Biochemist: The target is a sugar phosphate isomerase/epimerase from Bacillota, possibly just one domain of it.

Target: MKRFLIGQYGGFDWQKYERDFKTGFYGIEACLFADEAGIRTLVKEAQTNNFAIGIHYPLRAKQGILRDALFMDLDEQARQQAYAEIALELEYLRSVKPSYVLFHYPKPVILDNRVKWDRWRFADQRDYVYESDYPLEAFIEKSEELFSWLSRQSEAFHFTPVLEFDACNRYVYDTTIVEKLLQKYPRIRLCLDTGRLYVQERIDPYFDARKVLKKFAKYAETIHLWTMQVQGEEMKHNHYPALPQCLPEEGWAPIESYLNIIRDENPHVKIVFEHRSELIRDEELERCYQWVERILFGQEKSETILTP

Starting binder: METLEEVLAKLPPEAAEEVRKVYEELRSVSGEDGVKLYFYYESDYDWGLVIFEVDGEVVTLQVDLPR

This is the structural model for those sequences.
Amino acid sequence: MKRFLIGQYGGFDWQKYERDFKTGFYGIEACLFADEAGIRTLVKEAQTNNFAIGIHYPLRAKQGILRDALFMDLDEQARQQAYAEIALELEYLRSVKPSYVLFHYPKPVILDNRVKWDRWRFADQRDYVYESDYPLEAFIEKSEELFSWLSRQSEAFHFTPVLEFDACNRYVYDTTIVEKLLQKYPRIRLCLDTGRLYVQERIDPYFDARKVLKKFAKYAETIHLWTMQVQGEEMKHNHYPALPQCLPEEGWAPIESYLNIIRDENPHVKIVFEHRSELIRDEELERCYQWVERILFGQEKSETILTP
Amino acid sequence: METLEEVLAKLPPEAAEEVRKVYEELRSVSGEDGVKLYFYYESDYDWGLVIFEVDGEVVTLQVDLPR
Repeated sequence: MKRFLIGQYGGFDWQKYERDFKTGFYGIEACLFADEAGIRTLVKEAQTNNFAIGIHYPLRAKQGILRDALFMDLDEQARQQAYAEIALELEYLRSVKPSYVLFHYPKPVILDNRVKWDRWRFADQRDYVYESDYPLEAFIEKSEELFSWLSRQSEAFHFTPVLEFDACNRYVYDTTIVEKLLQKYPRIRLCLDTGRLYVQERIDPYFDARKVLKKFAKYAETIHLWTMQVQGEEMKHNHYPALPQCLPEEGWAPIESYLNIIRDENPHVKIVFEHRSELIRDEELERCYQWVERILFGQEKSETILTP
Repeated sequence: METLEEVLAKLPPEAAEEVRKVYEELRSVSGEDGVKLYFYYESDYDWGLVIFEVDGEVVTLQVDLPR
């Protein structure tokens, strides 16, 4: 279980930490801590127990106008402000020394005009734009600028930049643009979110979650692992822990199928349990960890490595 | 930073009532303009994070946002 992380959101939750974090886990991914006391606790526990810190940008709540940095905004001033906000956070993060910093990408999210997005909620209208209002040429140019800039920050601040897709549009899944950028800028990695991919597949008739996994899994640093259940038009049990009894034929995400693709493409990936562990009992949480480890790493307890 | 009414407008009734109760309790202790609010959620989350700040002290609340 050395590639497992738990999440801490809003602050350092001692109860979740003591219950969910197991000795030998890779670390903790932290997001939106409300005060510095929680951050100091995280750093102290990481040093004491020798685990890594991942950051889901931003670590510090209450710093910016929006949660996400709009580094793909068409408005130049807004985009330069987003870059400046990231730079300020990275300076703060020198004291935290994260192994990776994760950003949503692209941001604003570019939505496919063919899809009804009423069940895909955003906190602010600035967080999204429709594909018809975002030219492909701008996506290419601003993505190159971002990848180049993040690669320089990676070198200067000693972290792995990780990009996580929100809703995907055709620029991401129907082109090779992002793949070519990842090849050109190998310091930059991805996060793939199993629940987010499943939810999009259930509302977007043009989207194929398994194709996206096959396309991008080899570039993944992390997986955000959770499931949910879709029955007819009802979406429920959001961010549920992945369990073998949550069967796809009952409307749950096909987590084992997703993890098999990921294993075959990237045997070294890290898993972030981005789930609501409070919804299950202790023995079910242990079953979740054992099941996921068996699928991804448990063919042998020896380090049986498939050639990258 | 958001006003109480801006945050409440984004929430289902049960969550809005919970936020209002915490806000009023903190305001009764802090005095008049003492409670700052911050609200965050993601496109794929079924909960939101509310942060209340009074005199540099924070209280956090996770609220359900069913799809």

Where does this minibinder sit?

Structural biologist: Its strands and loops meet a loop-rich surface, including target L32, A34, K62, R67, R121, D166 and H239. All structures and binding outcomes here are computed, not measured.

Biochemist: Each trial mutates the template, our best binder so far. What should E42->R do to binding?

Structural biologist: Little change is expected, so the template stays. On strand 1, the glutamate's salt bridge to target R67 gives way to arginine packing against target Y9, perhaps an even trade.

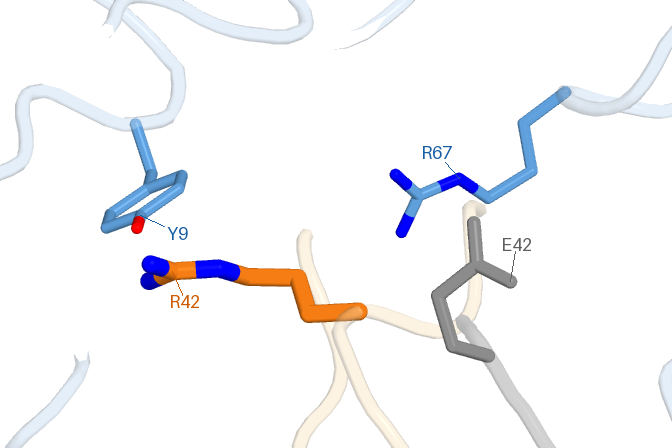
E42->R near target Y9 and R67, with the old binder laid onto the new pose (old side chain gray, new orange, target blue). Here and below, any dashes link polar atoms that lie close in one sampled model; the text follows the consensus of the predictions, so the two can differ.

Biochemist: Does Y40->F compromise binding?

Structural biologist: Yes, severely, in the prediction. This strand 1 tyrosine rests against target L32, A61 and R67 and hydrogen-bonds to the target's K62 backbone. Phenylalanine lacks only the hydroxyl, yet no reliable pose emerges, suggesting that bond is an anchor.

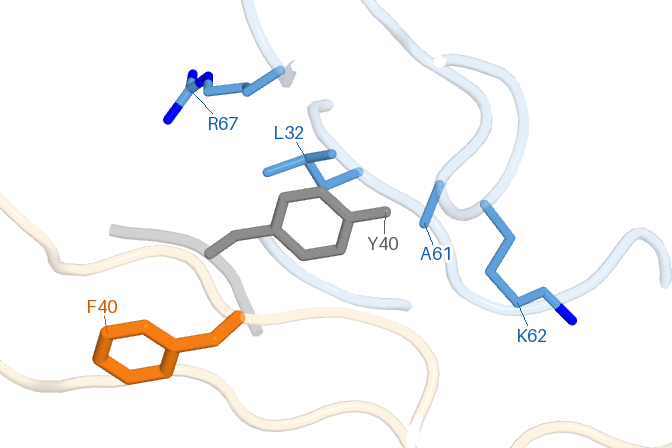
Y40->F laid onto the earlier pose, with target L32, A61, K62 and R67.

Biochemist: Your verdict on Y41->S + L65->Y + R67->Y?

Structural biologist: A predicted hindrance. Serine gives up strand 1 packing against target R121, F122 and A123. The new loop tyrosines find contacts, Y65 with target R121 and Y67 with target W120 and V199, but the pose shifts and binder Y40 loses its hydrogen bond. No single mutation can be blamed.

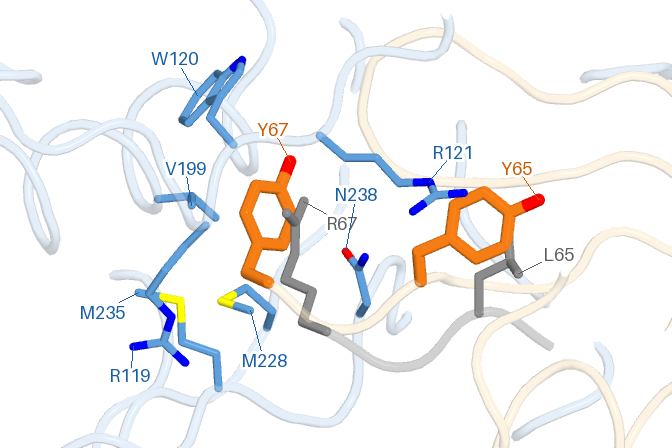
R67->Y + L65->Y with target residues including W120, R121, V199 and N238.

Biochemist: Is S43->V + D46->N + L49->K worth it?

Structural biologist: Probably not; predicted binding falls sharply, with no dependable pose. In the template, loop residues S43 and D46 touch target D166 and N238, while L49 on strand 2 lies against target G10. Losing serine's hydrogen bond or crowding lysine's charge into the interface could each hurt.

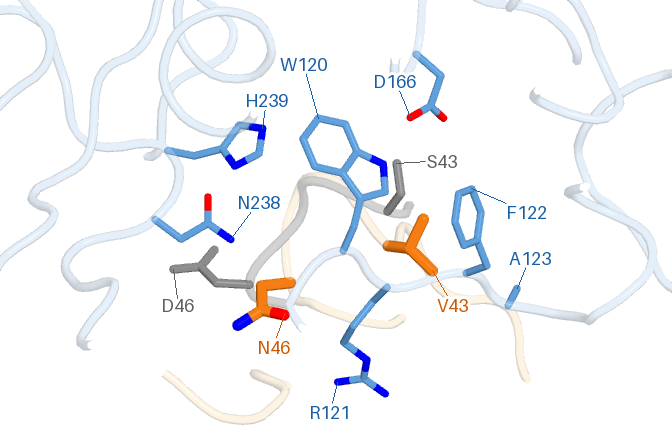
S43->V + D46->N with target residues including R121, D166 and N238.

Biochemist: Is Y40->E + Q62->L + R67->K an upgrade?

Structural biologist: No, a predicted downgrade. Glutamate keeps the bond to the target's K62 backbone, but not the ring's packing against target A61 and R67. Lysine loses the hydrogen bond to the target's R119 backbone, and binder position 62 only grazes target Y9 either way. Either loss might contribute.

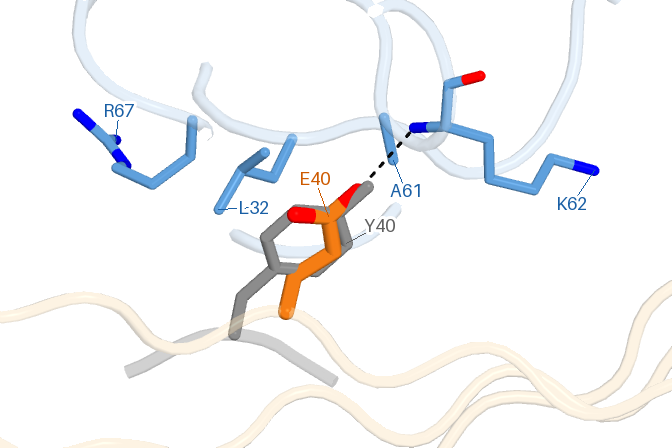
Y40->E with target L32, A61, K62 and R67.

Biochemist: What is the expected effect of I51->T?

Structural biologist: It is expected to diminish binding greatly. Isoleucine on strand 2 covers target A34, which the smaller, polar threonine hardly reaches. The pose shifts and binder Y38 and Y41 lose contacts, so this hydrophobic touch may keep the sheet seated.

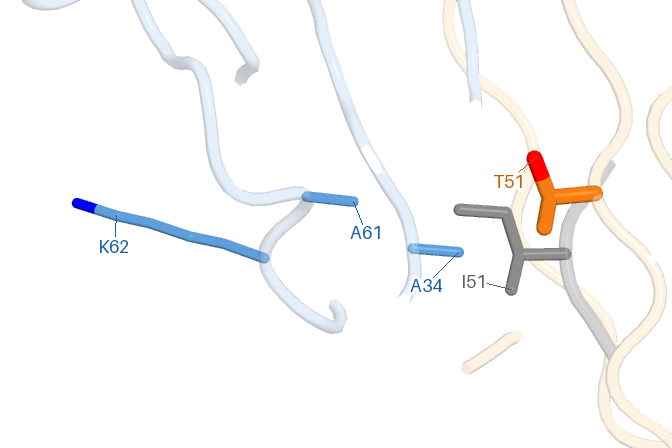
I51->T with target A34, A61 and K62.

Biochemist: Tell me if V58->Y compromises binding.

Structural biologist: Yes, predicted binding weakens. On strand 3, tyrosine retains valine's packing against target A34 and D35 and adds a hydrogen bond to target K62. The contacts don't explain the decline.

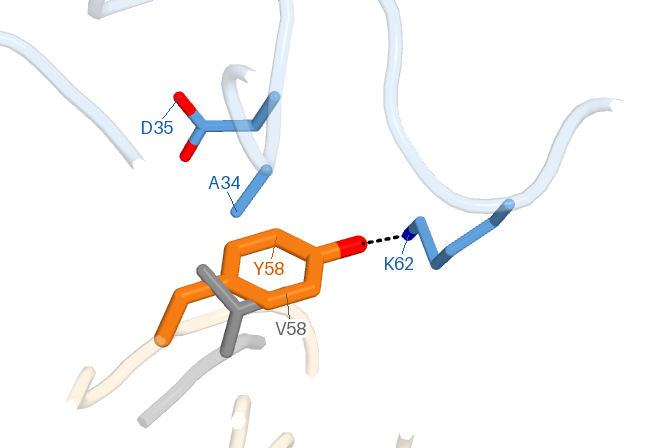
V58->Y with target A34, D35 and K62.

Biochemist: Is D64->G a help, a hindrance or neither?

Structural biologist: A hindrance, as modelled. Glycine erases strand 3's salt bridge to target R276, and neighboring binder L65 loses its backbone bond to target R121. Added flexibility may compound the missing charge.

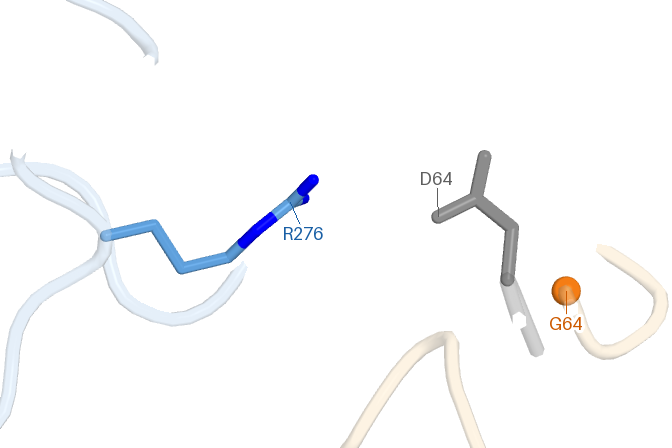
D64->G with target R276.

Biochemist: How about Y41->W + I51->D + L65->F?

Structural biologist: Predicted binding drops steeply, and no trustworthy pose remains. Larger rings replace two residues that contact target R121, and a charge replaces the isoleucine against target A34. Given the threonine result, I suspect the aspartate, though it isn't isolated here.

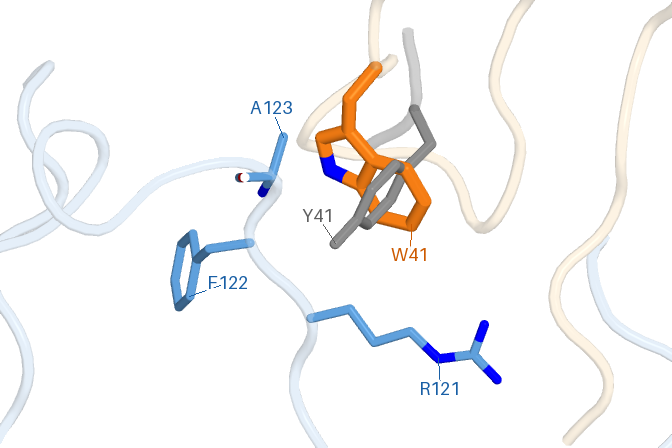
Y41->W with target R121, F122 and A123.

Biochemist: Would S43->Q be an upgrade?

Structural biologist: No, it is modelled as a downgrade. Serine hydrogen-bonds to target D166, whereas glutamine brushes that residue and several others without bonding. It may be too long for the spot.

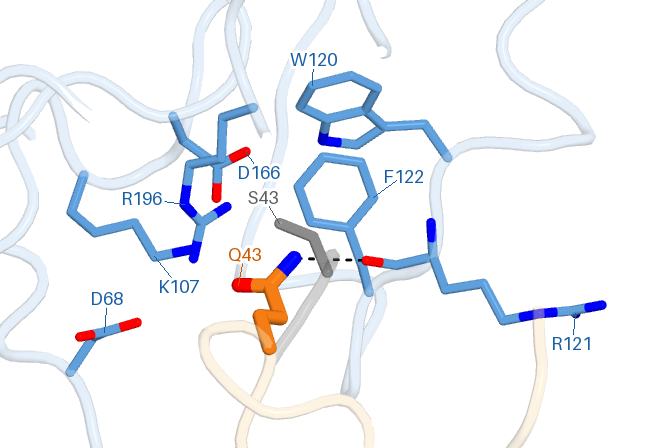
S43->Q with target residues including R121, F122, D166 and R196.

Biochemist: What do you expect from K10->Y + Y45->G + R67->T?

Structural biologist: Weaker predicted binding. Y10, on helix 1, gains a hydrogen bond to the target's A123 backbone. But glycine surrenders the loop's contacts with target H239 and E274, and threonine drops the bond to target R119. Together, the losses apparently outweigh the gain.

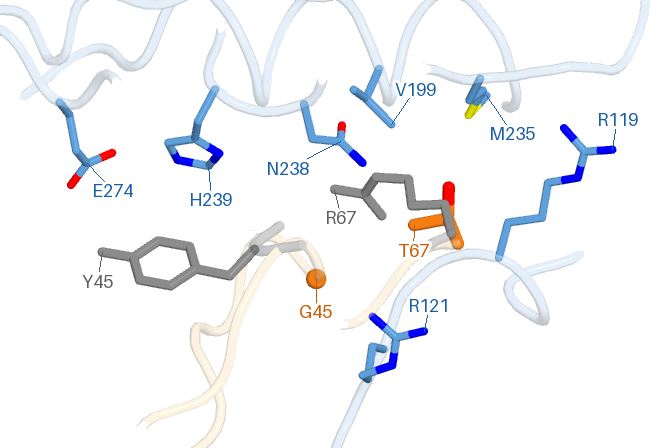
Y45->G + R67->T with target residues including R119, H239 and E274.

Biochemist: Does binding suffer with S43->G?

Structural biologist: Yes, it is predicted to. The bond to target D166 disappears and the pose shifts, taking binder Y41 off target R121 and F122. With longer and shorter replacements both faring worse, serine's short reach and hydroxyl seem well matched here.

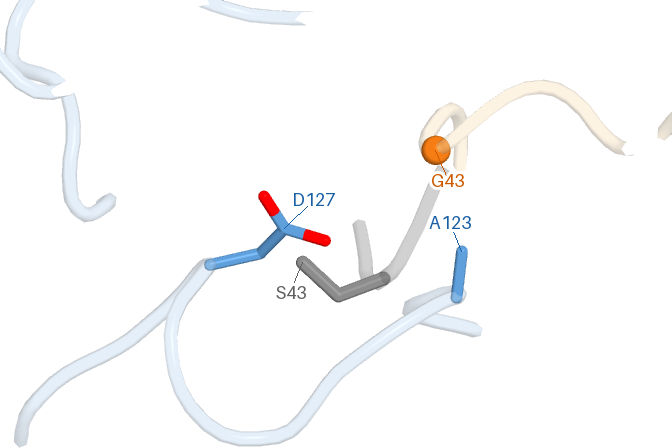
S43->G with target A123 and D127, the old binder laid onto the new pose.

Biochemist: And your verdict on D44->M?

Structural biologist: A predicted help, and it becomes the template. The loop aspartate forms a salt bridge with target R196 but sits near the like charges of target D193 and E274. Methionine instead nestles against target W120 and V199, its backbone bonding to target R121 and N238, while binder S43 now bonds to target R196. Relieved repulsion and hydrophobic packing plausibly both contribute.

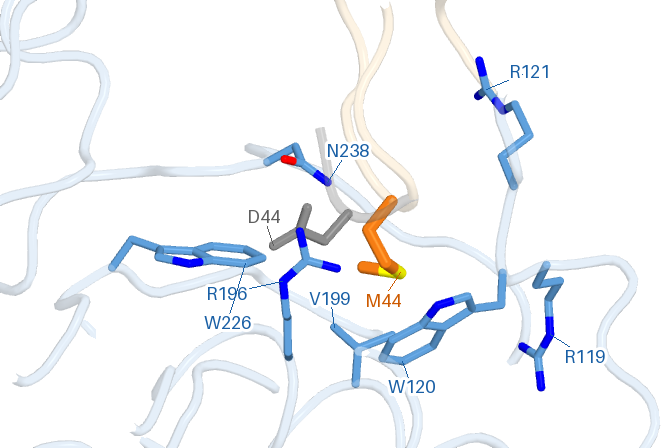
D44->M with target residues including W120, R121, R196 and V199.

Biochemist: Is Y41->V + Y45->H + D64->E worthwhile?

Structural biologist: Probably, yes. A gain in binding is predicted, so all three join M44 in the template. Valine keeps only the packing against target A123. Histidine stays against target H239 and adds a backbone bond to target R121. Glutamate's longer reach restores the salt bridge to target R276, which aspartate only skims in the M44 design. The credit can't be divided.

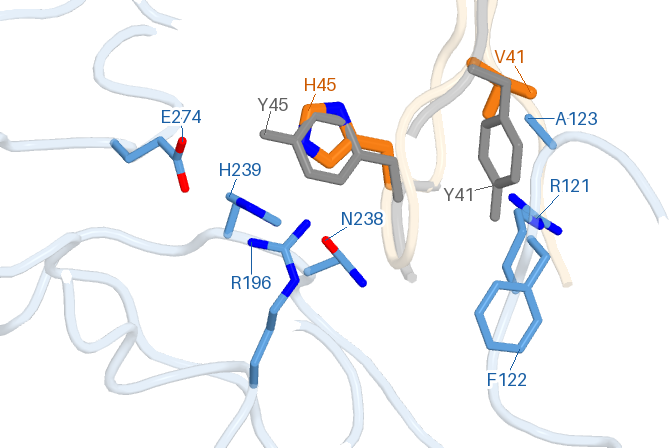
Y45->H + Y41->V with target residues including R121, A123 and H239.

Biochemist: Is Y38->R an upgrade?

Structural biologist: No, a large predicted downgrade. The strand 1 tyrosine lies against target K62. Arginine trades that for a hydrogen bond to the target's A61 backbone, and binder V58 slips off target D35. A positive charge probably suits that lysine less than a ring does.

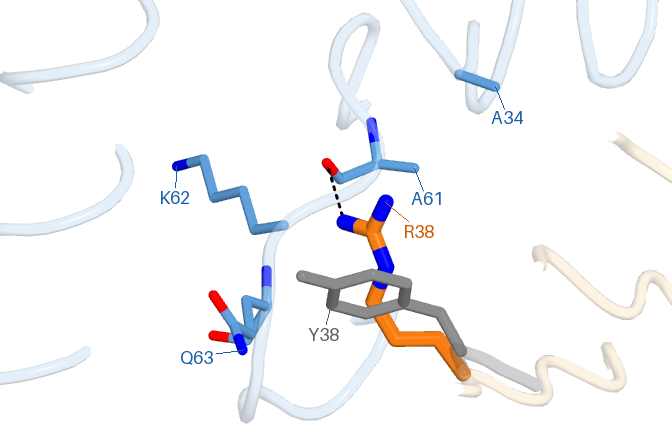
Y38->R with target A34, A61, K62 and Q63.

Biochemist: What effect should L65->A have?

Structural biologist: It is expected to weaken binding. This loop position loses its backbone bond to target R121, though binder P66 picks one up. The salt bridges from binder D46 to target R121 and binder E64 to target R276 also vanish. Leucine may hold the local geometry in place.

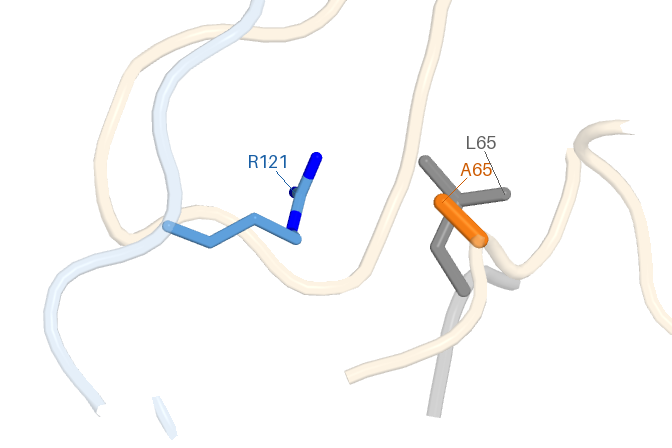
L65->A with target R121.

Biochemist: Which design is best overall?

Structural biologist: The one carrying Y41->V + D44->M + Y45->H + D64->E. It has a confidently modelled interface and is predicted to bind far better than the start.

Final binder: METLEEVLAKLPPEAAEEVRKVYEELRSVSGEDGVKLYFYVESMHDWGLVIFEVDGEVVTLQVELPR

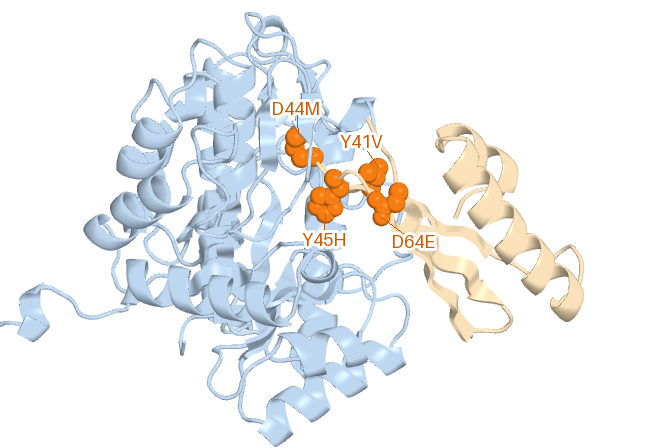
The final complex, target pale blue and binder pale orange, with side chains that differ from the start as orange spheres.

Biochemist: So what does this target want from a binder?

Structural biologist: On the strands, the predictions favor Y38 against target K62, Y40 supplying both a ring and a hydrogen bond, and hydrophobic I51 and compact V58 over target A34. In the loops, they favor small, polar S43 for target D166, hydrophobic M44 for target W120 and V199, and L65 beside target R121. V41, H45 and an acidic E64 facing target R276 are favored as a set, while position 42 tolerates either charge tried.

They argue against arginine at 38, losing the hydroxyl at 40, longer or shorter side chains at 43, an acid at 44, a small polar residue at 51, a bulky ring at 58, and trimming 64 or 65.